Q: The target is bacterial large ribosomal subunit protein bL25, with this sequence: MKQVEMTVQVREKTGKEVARKLRRQGLLPAIIYGRETENIPLAVEANELKKILFRHRGEQLIFNLNLKNNGSESRKMAIVKEIQAHPVTDEPLHVDFYEVSLEREIEVEVPVEIVGKAKGMERGGILEVITRELTISCLPMAIPNSIKIDVSSLDIGDSFHVEDLPAMEGIRVLDPPKTTILTIVSPEEEEEAPTEEALETEVIAKGKKKEESE

The starting minibinder has this sequence: MTFEEFMKELHEFLVEALDNGDDSEAAMLEANEMFYEFAKGSENYEEYYAEFRKLMREFRSAYQ

Modelled complex:
């Protein structure tokens, strides 16, 4: 778990027009909220945030935010809960921070990471990932970047479920225990999918029988 | 190497360029060459290119 520092400005004005004006000024509209914190609208330096996010791509971060409000300052620890991004350019449009306390567990979604090569894949099996993220509860400092699943012992026909996860200290997986995370499946042999000739023959035979029985 | 491993290596290269203040255009050109060498002839080229393009947009945006 890595921590980063960032200074943000508390803002009073909200709305689409205000948000567009902020973005033209190199600022990014944001909010911070939490279990005990009402929504506080923020403005953050867009380039500063983008550099932090790019540098730590694929990592879980705790932001030590310094909230400046008309000459007063306060500090809040937060995680990024959601980023709204432009669908074409991927530029951030809005950021949701969720306030955390080092002493309180939080719920976060963490990606699954496959490690190792399954026995079944050596025999031509295909690894199919069903659940890409798991919801966990843990203290903020214990948030892993990913949940690693070693598939080395899995063979064709095997599945890995949430209940199969090894115990992780300080981490409780909230997904149902029987949730399938991944499977190793036989490659579809090009089964003799009925040829068009076979399908037509079967259909024709059934049709003839129905006509006769009418 | 897998595409995930390639993307991790590419991301590390780009982070180093960002940290060192390297010429962003030169870094992007090298990244394009790295991607082409990795992905040429792949059946998954279009899928890989989409993810590569997303990373490159993020890099360019961060270099401001």
């Amino acid at each position: 778990m890595k921590q980063v520092e960032m200074t943000v400005q508390v803002r009073e004005k909200t709305g689409k027009e205000v948000a567009r004006k902020l973005r033209r000024q190199g600022l990014l509209p944001a909010i911070i909220y939490g279990r005990e914190t009402e929504n506080i609208p923020l403005a953050v330096e867009a380039n500063e945030l983008k550099k932090i996010l790019f540098r730590h791509r694929g990592e879980q971060l705790i932001f030590n935010l310094n909230l400046k409000n008309n000459g007063s300052e306060s500090r809040k620890m937060a995680i990024v809960k959601e980023i709204q991004a432009h669908p074409v350019t991927d530029e951030p449009l809005h950021v949701d921070f969720y306030e955390v306390s080092l002493e309180r567990e939080i719920e976060v979604e963490v990606p699954v990471e496959i490690v190792g090569k399954a026995k079944g894949m050596e025999r031509g099996g295909i690894l199919e990932v069903i659940t890409r993220e798991l919801t966990i509860s843990c203290l903020p400092m214990a948030i892993p970047n990913s949940i690693k699943i070693d598939v080395s012992s899995l063979d064709i026909g095997d599945s890995f479920h949430v209940e199969d996860l090894p115990a992780m200290e300080g981490i409780r997986v909230l997904d149902p225990p029987k949730t399938t995370i991944l499977t190793i499946v036989s490659p579809e042999e090009e089964e003799e999918a009925p040829t068009e000739e076979a399908l037509e023959t079967e259909v024709i035979a059934k049709g003839k029988k129905k006509e006769e029985s009418e | 190497m897998t595409f995930e491993e390639f993307m991790k290596e590419l991301h590390e290269f780009l982070v180093e360029a960002l940290d060192n203040g390297d010429d962003s255009e030169a870094a992007m050109l090298e990244a394009n060459e790295m991607f082409y060498e990795f992905a040429k002839g792949s059946e998954n080229y279009e899928e890989y290119y989409a993810e590569f393009r997303k990373l490159m947009r993020e890099f360019r945006s961060a270099y401001q």

A: Every structure and outcome here comes from computational prediction, and none from measurement.

Q: Binder H11 touches target F54 and R57 and hydrogen-bonds to the F54 backbone, while binder K54 rests on target D90. Will H11M/K54A let the binder engage the target more strongly?

A: No, less strongly, by prediction. The mutant has no reliable pose. Losing the histidine's hydrogen bond may matter, but either substitution could be responsible. The starting design remains the reference.

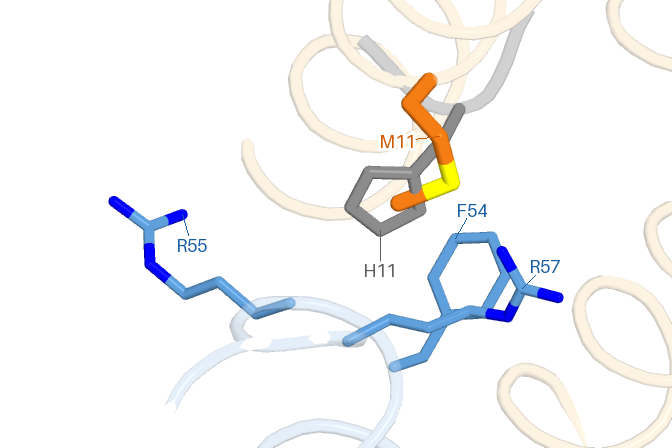
H11M is shown near target F54, R55 and R57, with the old side chain gray, the new one orange and target residues blue. Only one of the repeated predictions is pictured each time, with dashes for its possible hydrogen bonds; the text counts only contacts that most of the models share.

Q: Binder E4 has no steady contact, and binder S61 hydrogen-bonds to target K50 and E91. Does E4K/S61L leave binding better or worse?

A: Better, as modelled, and this mutant becomes the reference. Binder K4 forms a salt bridge with target E113. Binder L61 lies against target D90 and E91, and its backbone hydrogen-bonds to target K50. Both charge pairing and added packing may contribute.

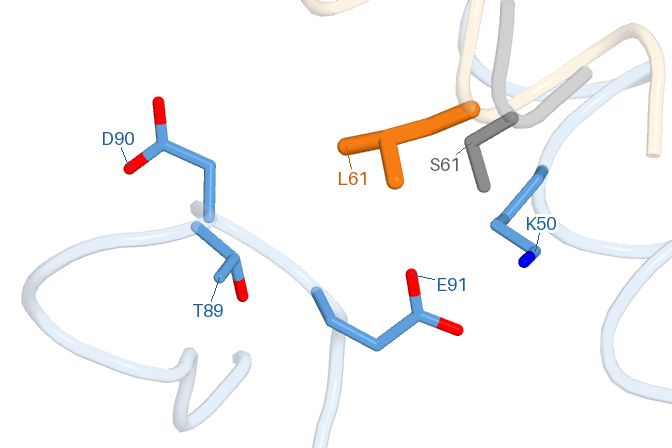
S61L is shown with target K50, D90 and E91.

Q: Binder H11 meets target F54 and R57, and binder A62 sits against target K51 and F54. Is it correct that H11W/A62L outperforms the reference?

A: Incorrect; it is predicted to underperform badly. No dependable pose emerges, perhaps because the larger side chains crowd the area around target F54.

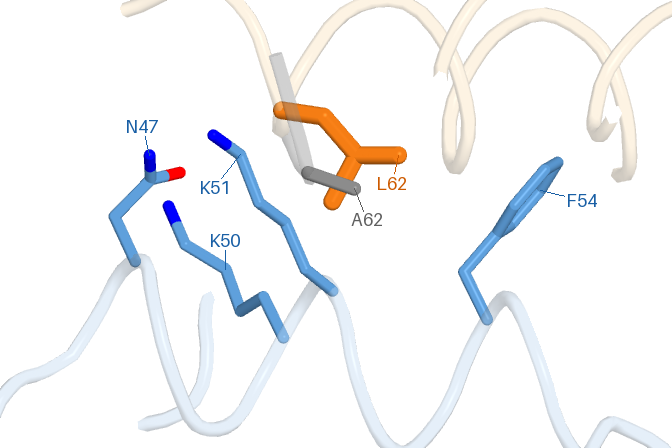
A62L is shown with target K50, K51 and F54.

Q: Binder L18 touches target K51, while binder R53 has no steady partner. Does L18V/R53M gain or lose affinity?

A: It gains a great deal of predicted affinity, and both substitutions carry forward. Neither new residue holds a contact. Binder Y63 now lies on target K51 and F54, while binder A62 leaves F54 and binder Q64 loses its backbone hydrogen bond to target N47. The end of helix 3 may settle more favorably.

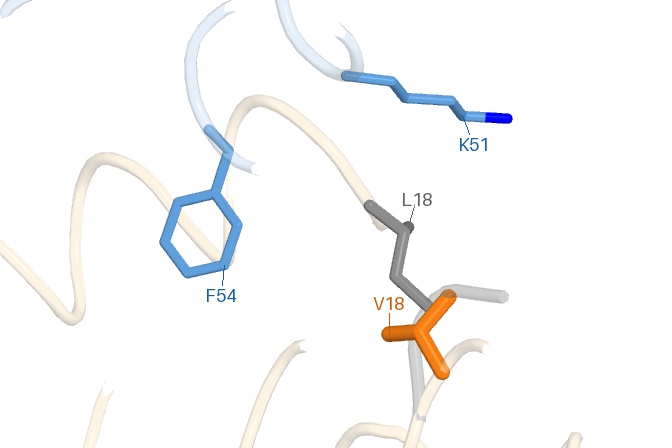
L18V is shown with target K51 and F54.

Q: Binder V15 touches target F54 and R55, and binder L61 meets target K50, D90 and E91. After V15M/L61D, does the binder attach better?

A: No, it is expected to attach far less well. Binder M15 keeps the same partners, but binder L14 leaves target F54. Binder D61 forms a salt bridge with target K50 yet sits near target E91, whose repulsion may outweigh that gain.

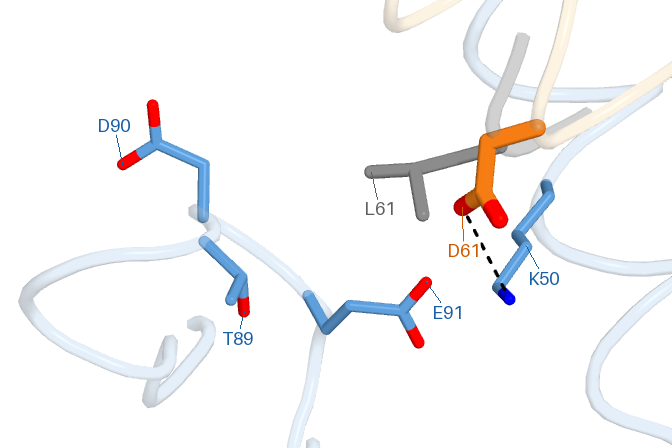
L61D is shown with target K50, D90 and E91.

Q: Binder L55 rests on target F54 and R57, and the binder's own R57 forms a salt bridge with target D90. Will L55Y/R57H strengthen engagement?

A: No, modelled binding is much weaker. Binder H57 touches target D90 and hydrogen-bonds to the target T89 backbone. Binder Y55 keeps its partners, but binder L14 and V15 leave target F54, and binder H11 moves its hydrogen bond to target R55. The bulkier tyrosine may displace helix 1.

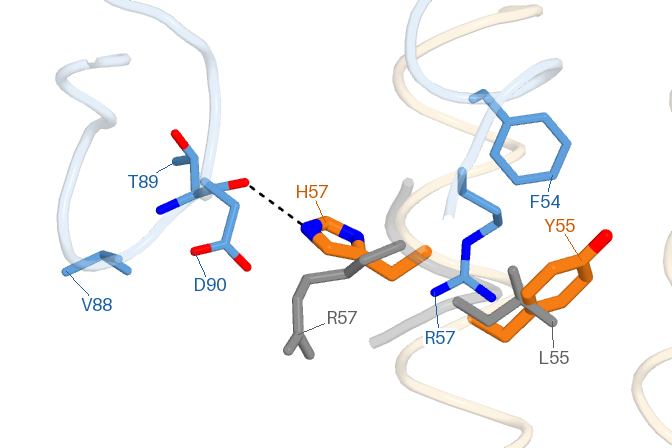
L55Y/R57H is shown with target F54, R57, T89 and D90.

Q: Binder R57 pairs with target D90, and binder A62 now touches target K50 and K51. Tell me whether R57K/A62D binds better or worse.

A: Far worse in the prediction, with no trustworthy pose. Lysine preserves the positive charge, so suspicion falls more on aspartate, which may be costly to bury even beside the target's lysines.

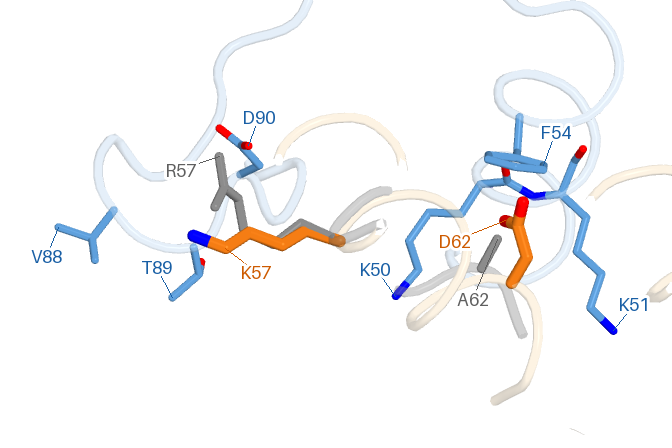
R57K/A62D is laid onto the earlier design's pose, near target K50, K51 and D90.

Q: Binder L61 lies against target D90 and E91, with binder A62 against target K50 and K51. Is it fair to say L61W/A62D outperforms the reference?

A: No, its computed performance is far lower, and its placement is uncertain. Aspartate at 62 is again a suspect, though tryptophan may also be too large.

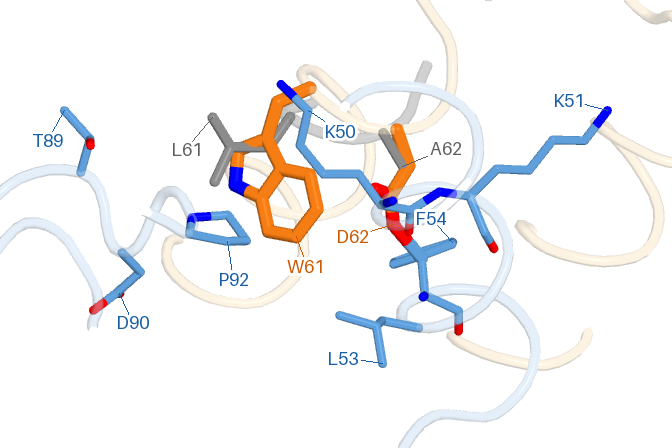
L61W/A62D is shown with target K50, K51, F54 and D90.

Q: Binder H11 hydrogen-bonds to the target F54 backbone, and binder A62 adjoins target K50 and K51. Does H11L/A62Y gain or lose affinity?

A: It loses much of its predicted affinity and finds no convincing pose. Leucine's side chain cannot make that hydrogen bond, and tyrosine may not fit where alanine does.

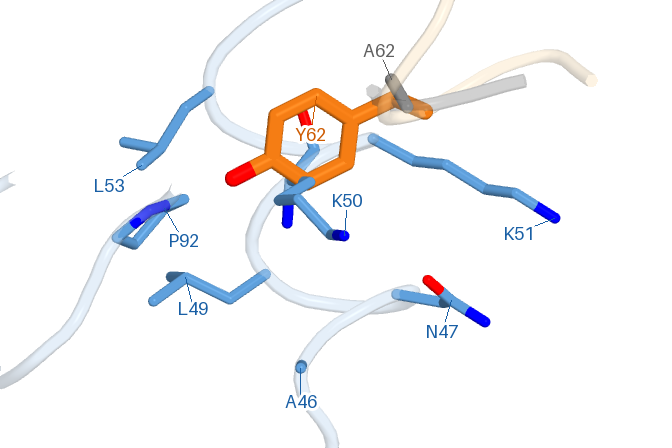
A62Y is laid onto the earlier design's pose, near target N47, K50 and K51.

Q: Binder V15 touches target F54 and R55, and binder D19 forms a salt bridge with that arginine. Does the binder attach better after V15D/D19E?

A: No, predicted attachment is far poorer, with no clear pose. Glutamate keeps the charge at 19, so the likelier problem is replacing a hydrophobic contact on target F54 with a carboxylate.

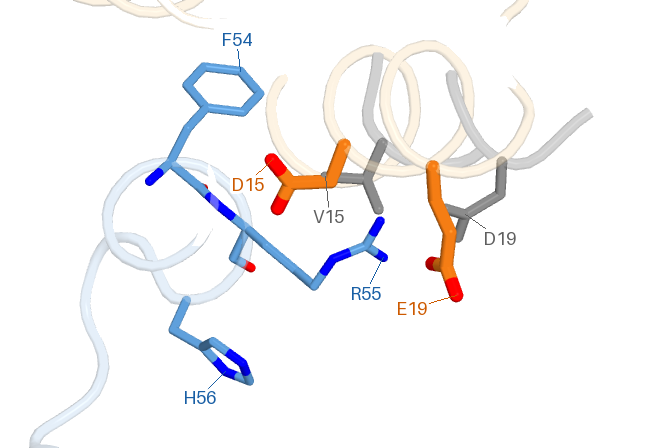
V15D/D19E is laid onto the earlier design's pose, near target F54, R55 and H56.

Q: Binder K4 touches target E113, while binder A27 in helix 2 has no steady contact. Will K4E/A27T engage the target more strongly?

A: No, less strongly, as computed. Binder E4 puts a negative charge near target E113. That repulsion plausibly hurts, even though binder K8 gains a salt bridge with E113 and binder A62 regains target F54.

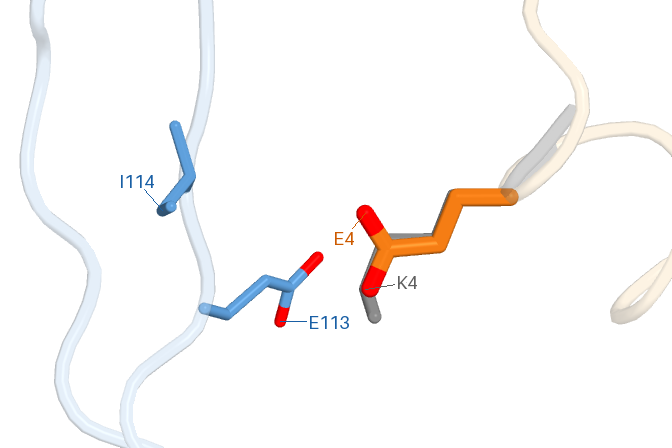
K4E is shown with target E113 and I114.

Q: Binder L14 rests on target F54, and binder L61 meets target K50, D90 and E91. Does L14K/L61Q leave binding better or worse?

A: Much worse, by prediction. The binder adopts a different pose, where neither new residue has a lasting contact. Making both leucines polar probably removes packing that supports the earlier arrangement.

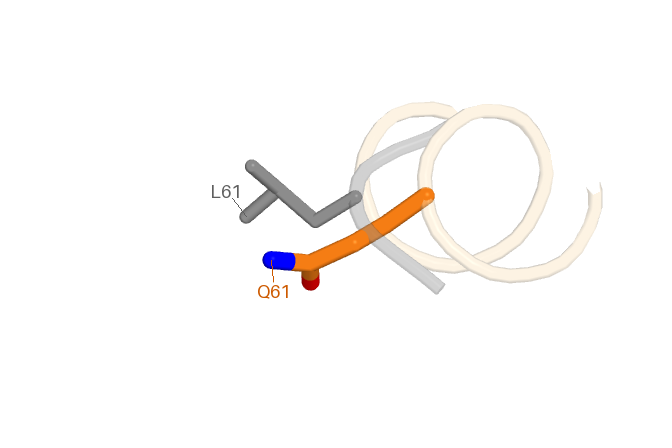
L61Q is shown with the old binder laid onto the new pose and no target residue close enough to draw.

Q: Binder L14 touches target F54, and binder R57 pairs with target D90. Is it correct that L14A/R57Q outperforms the reference?

A: Incorrect; it is predicted to fall far short, without a reliable pose. Alanine may be too short to reach target F54, and neutral glutamine cannot form the salt bridge.

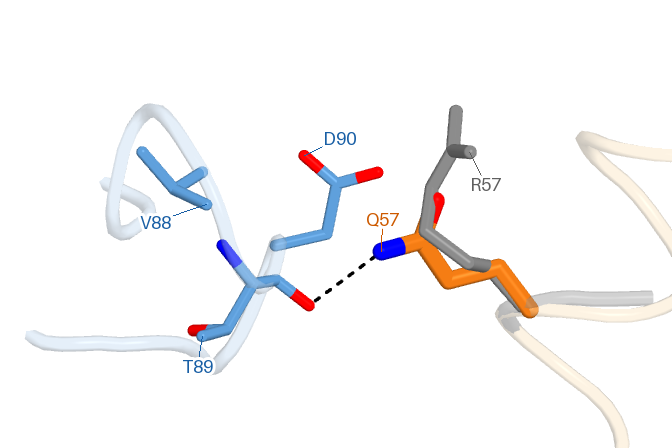
R57Q is shown with target V88, T89 and D90.

Q: Binder F59 lies on target F54, and binder L61 on target D90 and E91. Explain whether F59E/L61E gains or loses affinity.

A: It loses heavily in computed affinity, and its pose is unresolved. One glutamate replaces an aromatic contact and the other would face acidic target residues, so both are probably unfavorable.

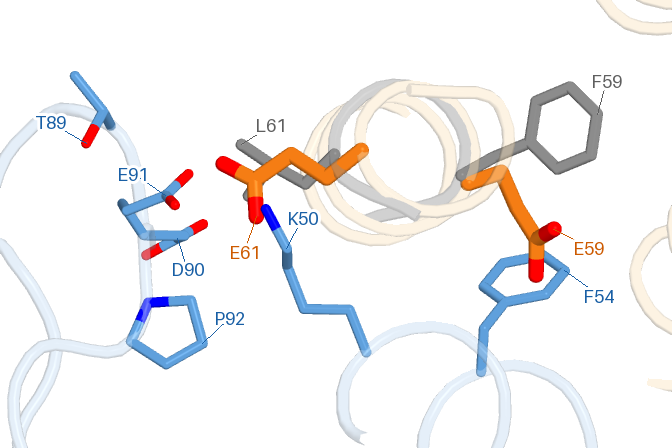
F59E/L61E is laid onto the earlier design's pose, near target F54, D90 and E91.

Q: Binder L61 meets target K50, D90 and E91, and binder Y63 covers target K51 and F54. After L61N/Y63Q, is attachment better?

A: No, it is modelled as far weaker. The pose shifts: binder N61 has no steady contact, binder Q63 touches target P87, and binder A62 leaves target K51. The polar replacements seem to loosen the end of helix 3.

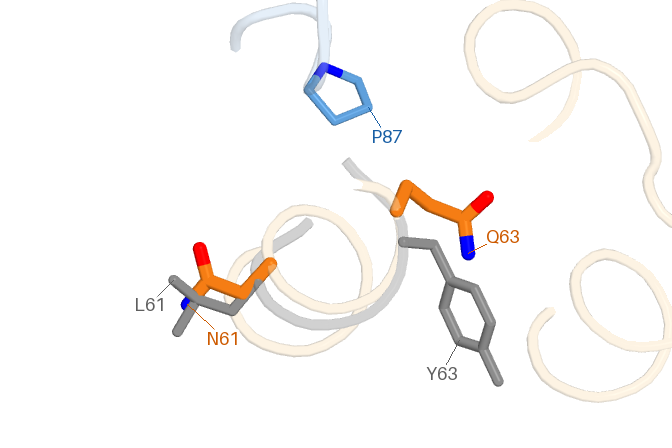
L61N/Y63Q is shown near target P87, with the old binder laid onto the new pose.

Q: Binder R57 pairs with target D90, while binder E58 touches target F54 and pairs with target R57. Will R57H/E58D strengthen engagement?

A: No, predicted binding is about as strong, and the reference stays. Binder H57 hydrogen-bonds to target D90 and the target T89 backbone, and binder D58 keeps the salt bridge. This tolerance suggests that L55Y is the main problem in L55Y/R57H.

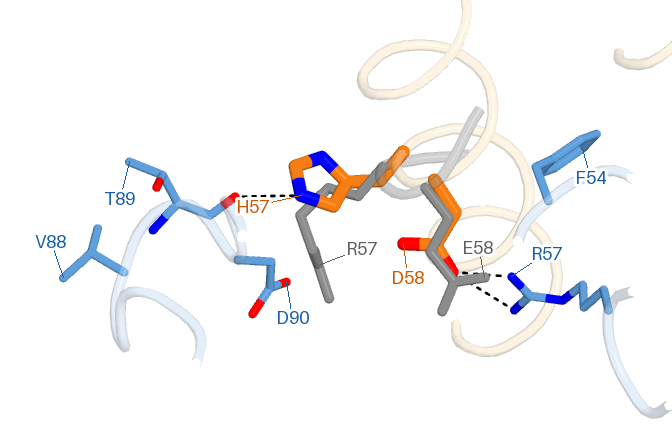
R57H/E58D is shown with target F54, R57, T89 and D90.

Q: Binder D22, in a loop, and binder L29, in helix 2, have no steady target contacts. Does D22A/L29R bind better or worse?

A: Better, according to the prediction, so it becomes the reference. Neither new residue steadily touches the target, and the contacts do not explain the gain.

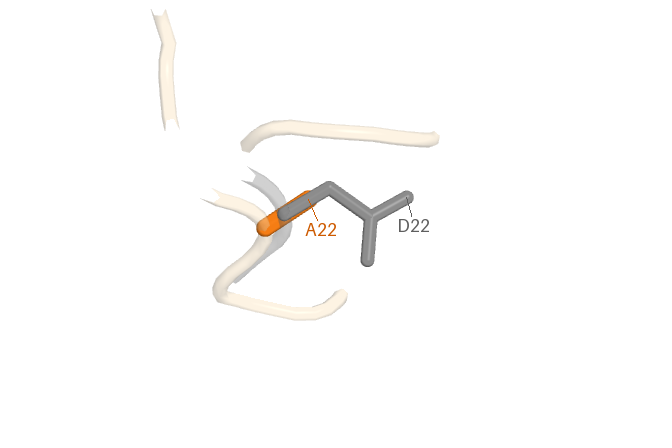
D22A is shown with no target residue close enough to draw.

Q: Binder K54 only grazes target D90, and binder A62 sits against target K50 and K51. Is it correct that K54M/A62P outperforms the reference?

A: Incorrect; its modelled binding is far weaker. Binder M54 has no steady contact, and binder P62 still touches both lysines. Binder R57 gains a hydrogen bond to the target V88 backbone, but binder L61 loses its bond to target K50, and binder Y63 leaves target F54. Proline probably distorts the helix.

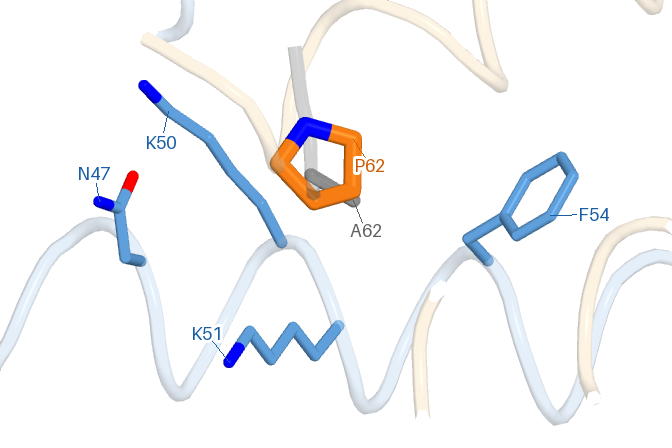
A62P is shown with target K50, K51 and F54.

Q: Which design is best overall?

A: E4K/L18V/D22A/L29R/R53M/S61L, which is predicted to bind far better than the start, with a confidently modelled interface. Its sequence is: MTFKEFMKELHEFLVEAVDNGADSEAAMREANEMFYEFAKGSENYEEYYAEFMKLMREFRLAYQ

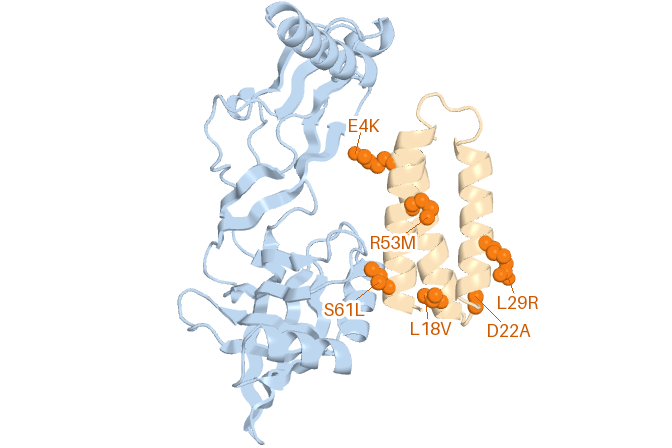
The final complex is shown with the target pale blue, the binder pale orange and side chains that differ from the start as orange spheres.

Q: What does this target want from a binder?

A: The predictions favor a largely hydrophobic cradle for target F54, built from binder L14, V15, L55, F59 and Y63, with binder H11 hydrogen-bonding to its backbone. They also favor leucine at binder position 61 and a small, helix-friendly alanine at 62, beside target K50 and K51.

Around that core, they favor complementary charges: binder K4 near target E113, binder D19 with target R55, binder E58 with target R57, and binder R57 with target D90. Histidine at binder 57 together with aspartate at 58 serves about equally well.

Because the substitutions come in pairs, individual effects remain inferences. Still, the predictions argue against charges in the cradle, replacing binder H11, extra bulk at binder 55, acidic or amide side chains at 61, and large residues, aspartate or proline at 62.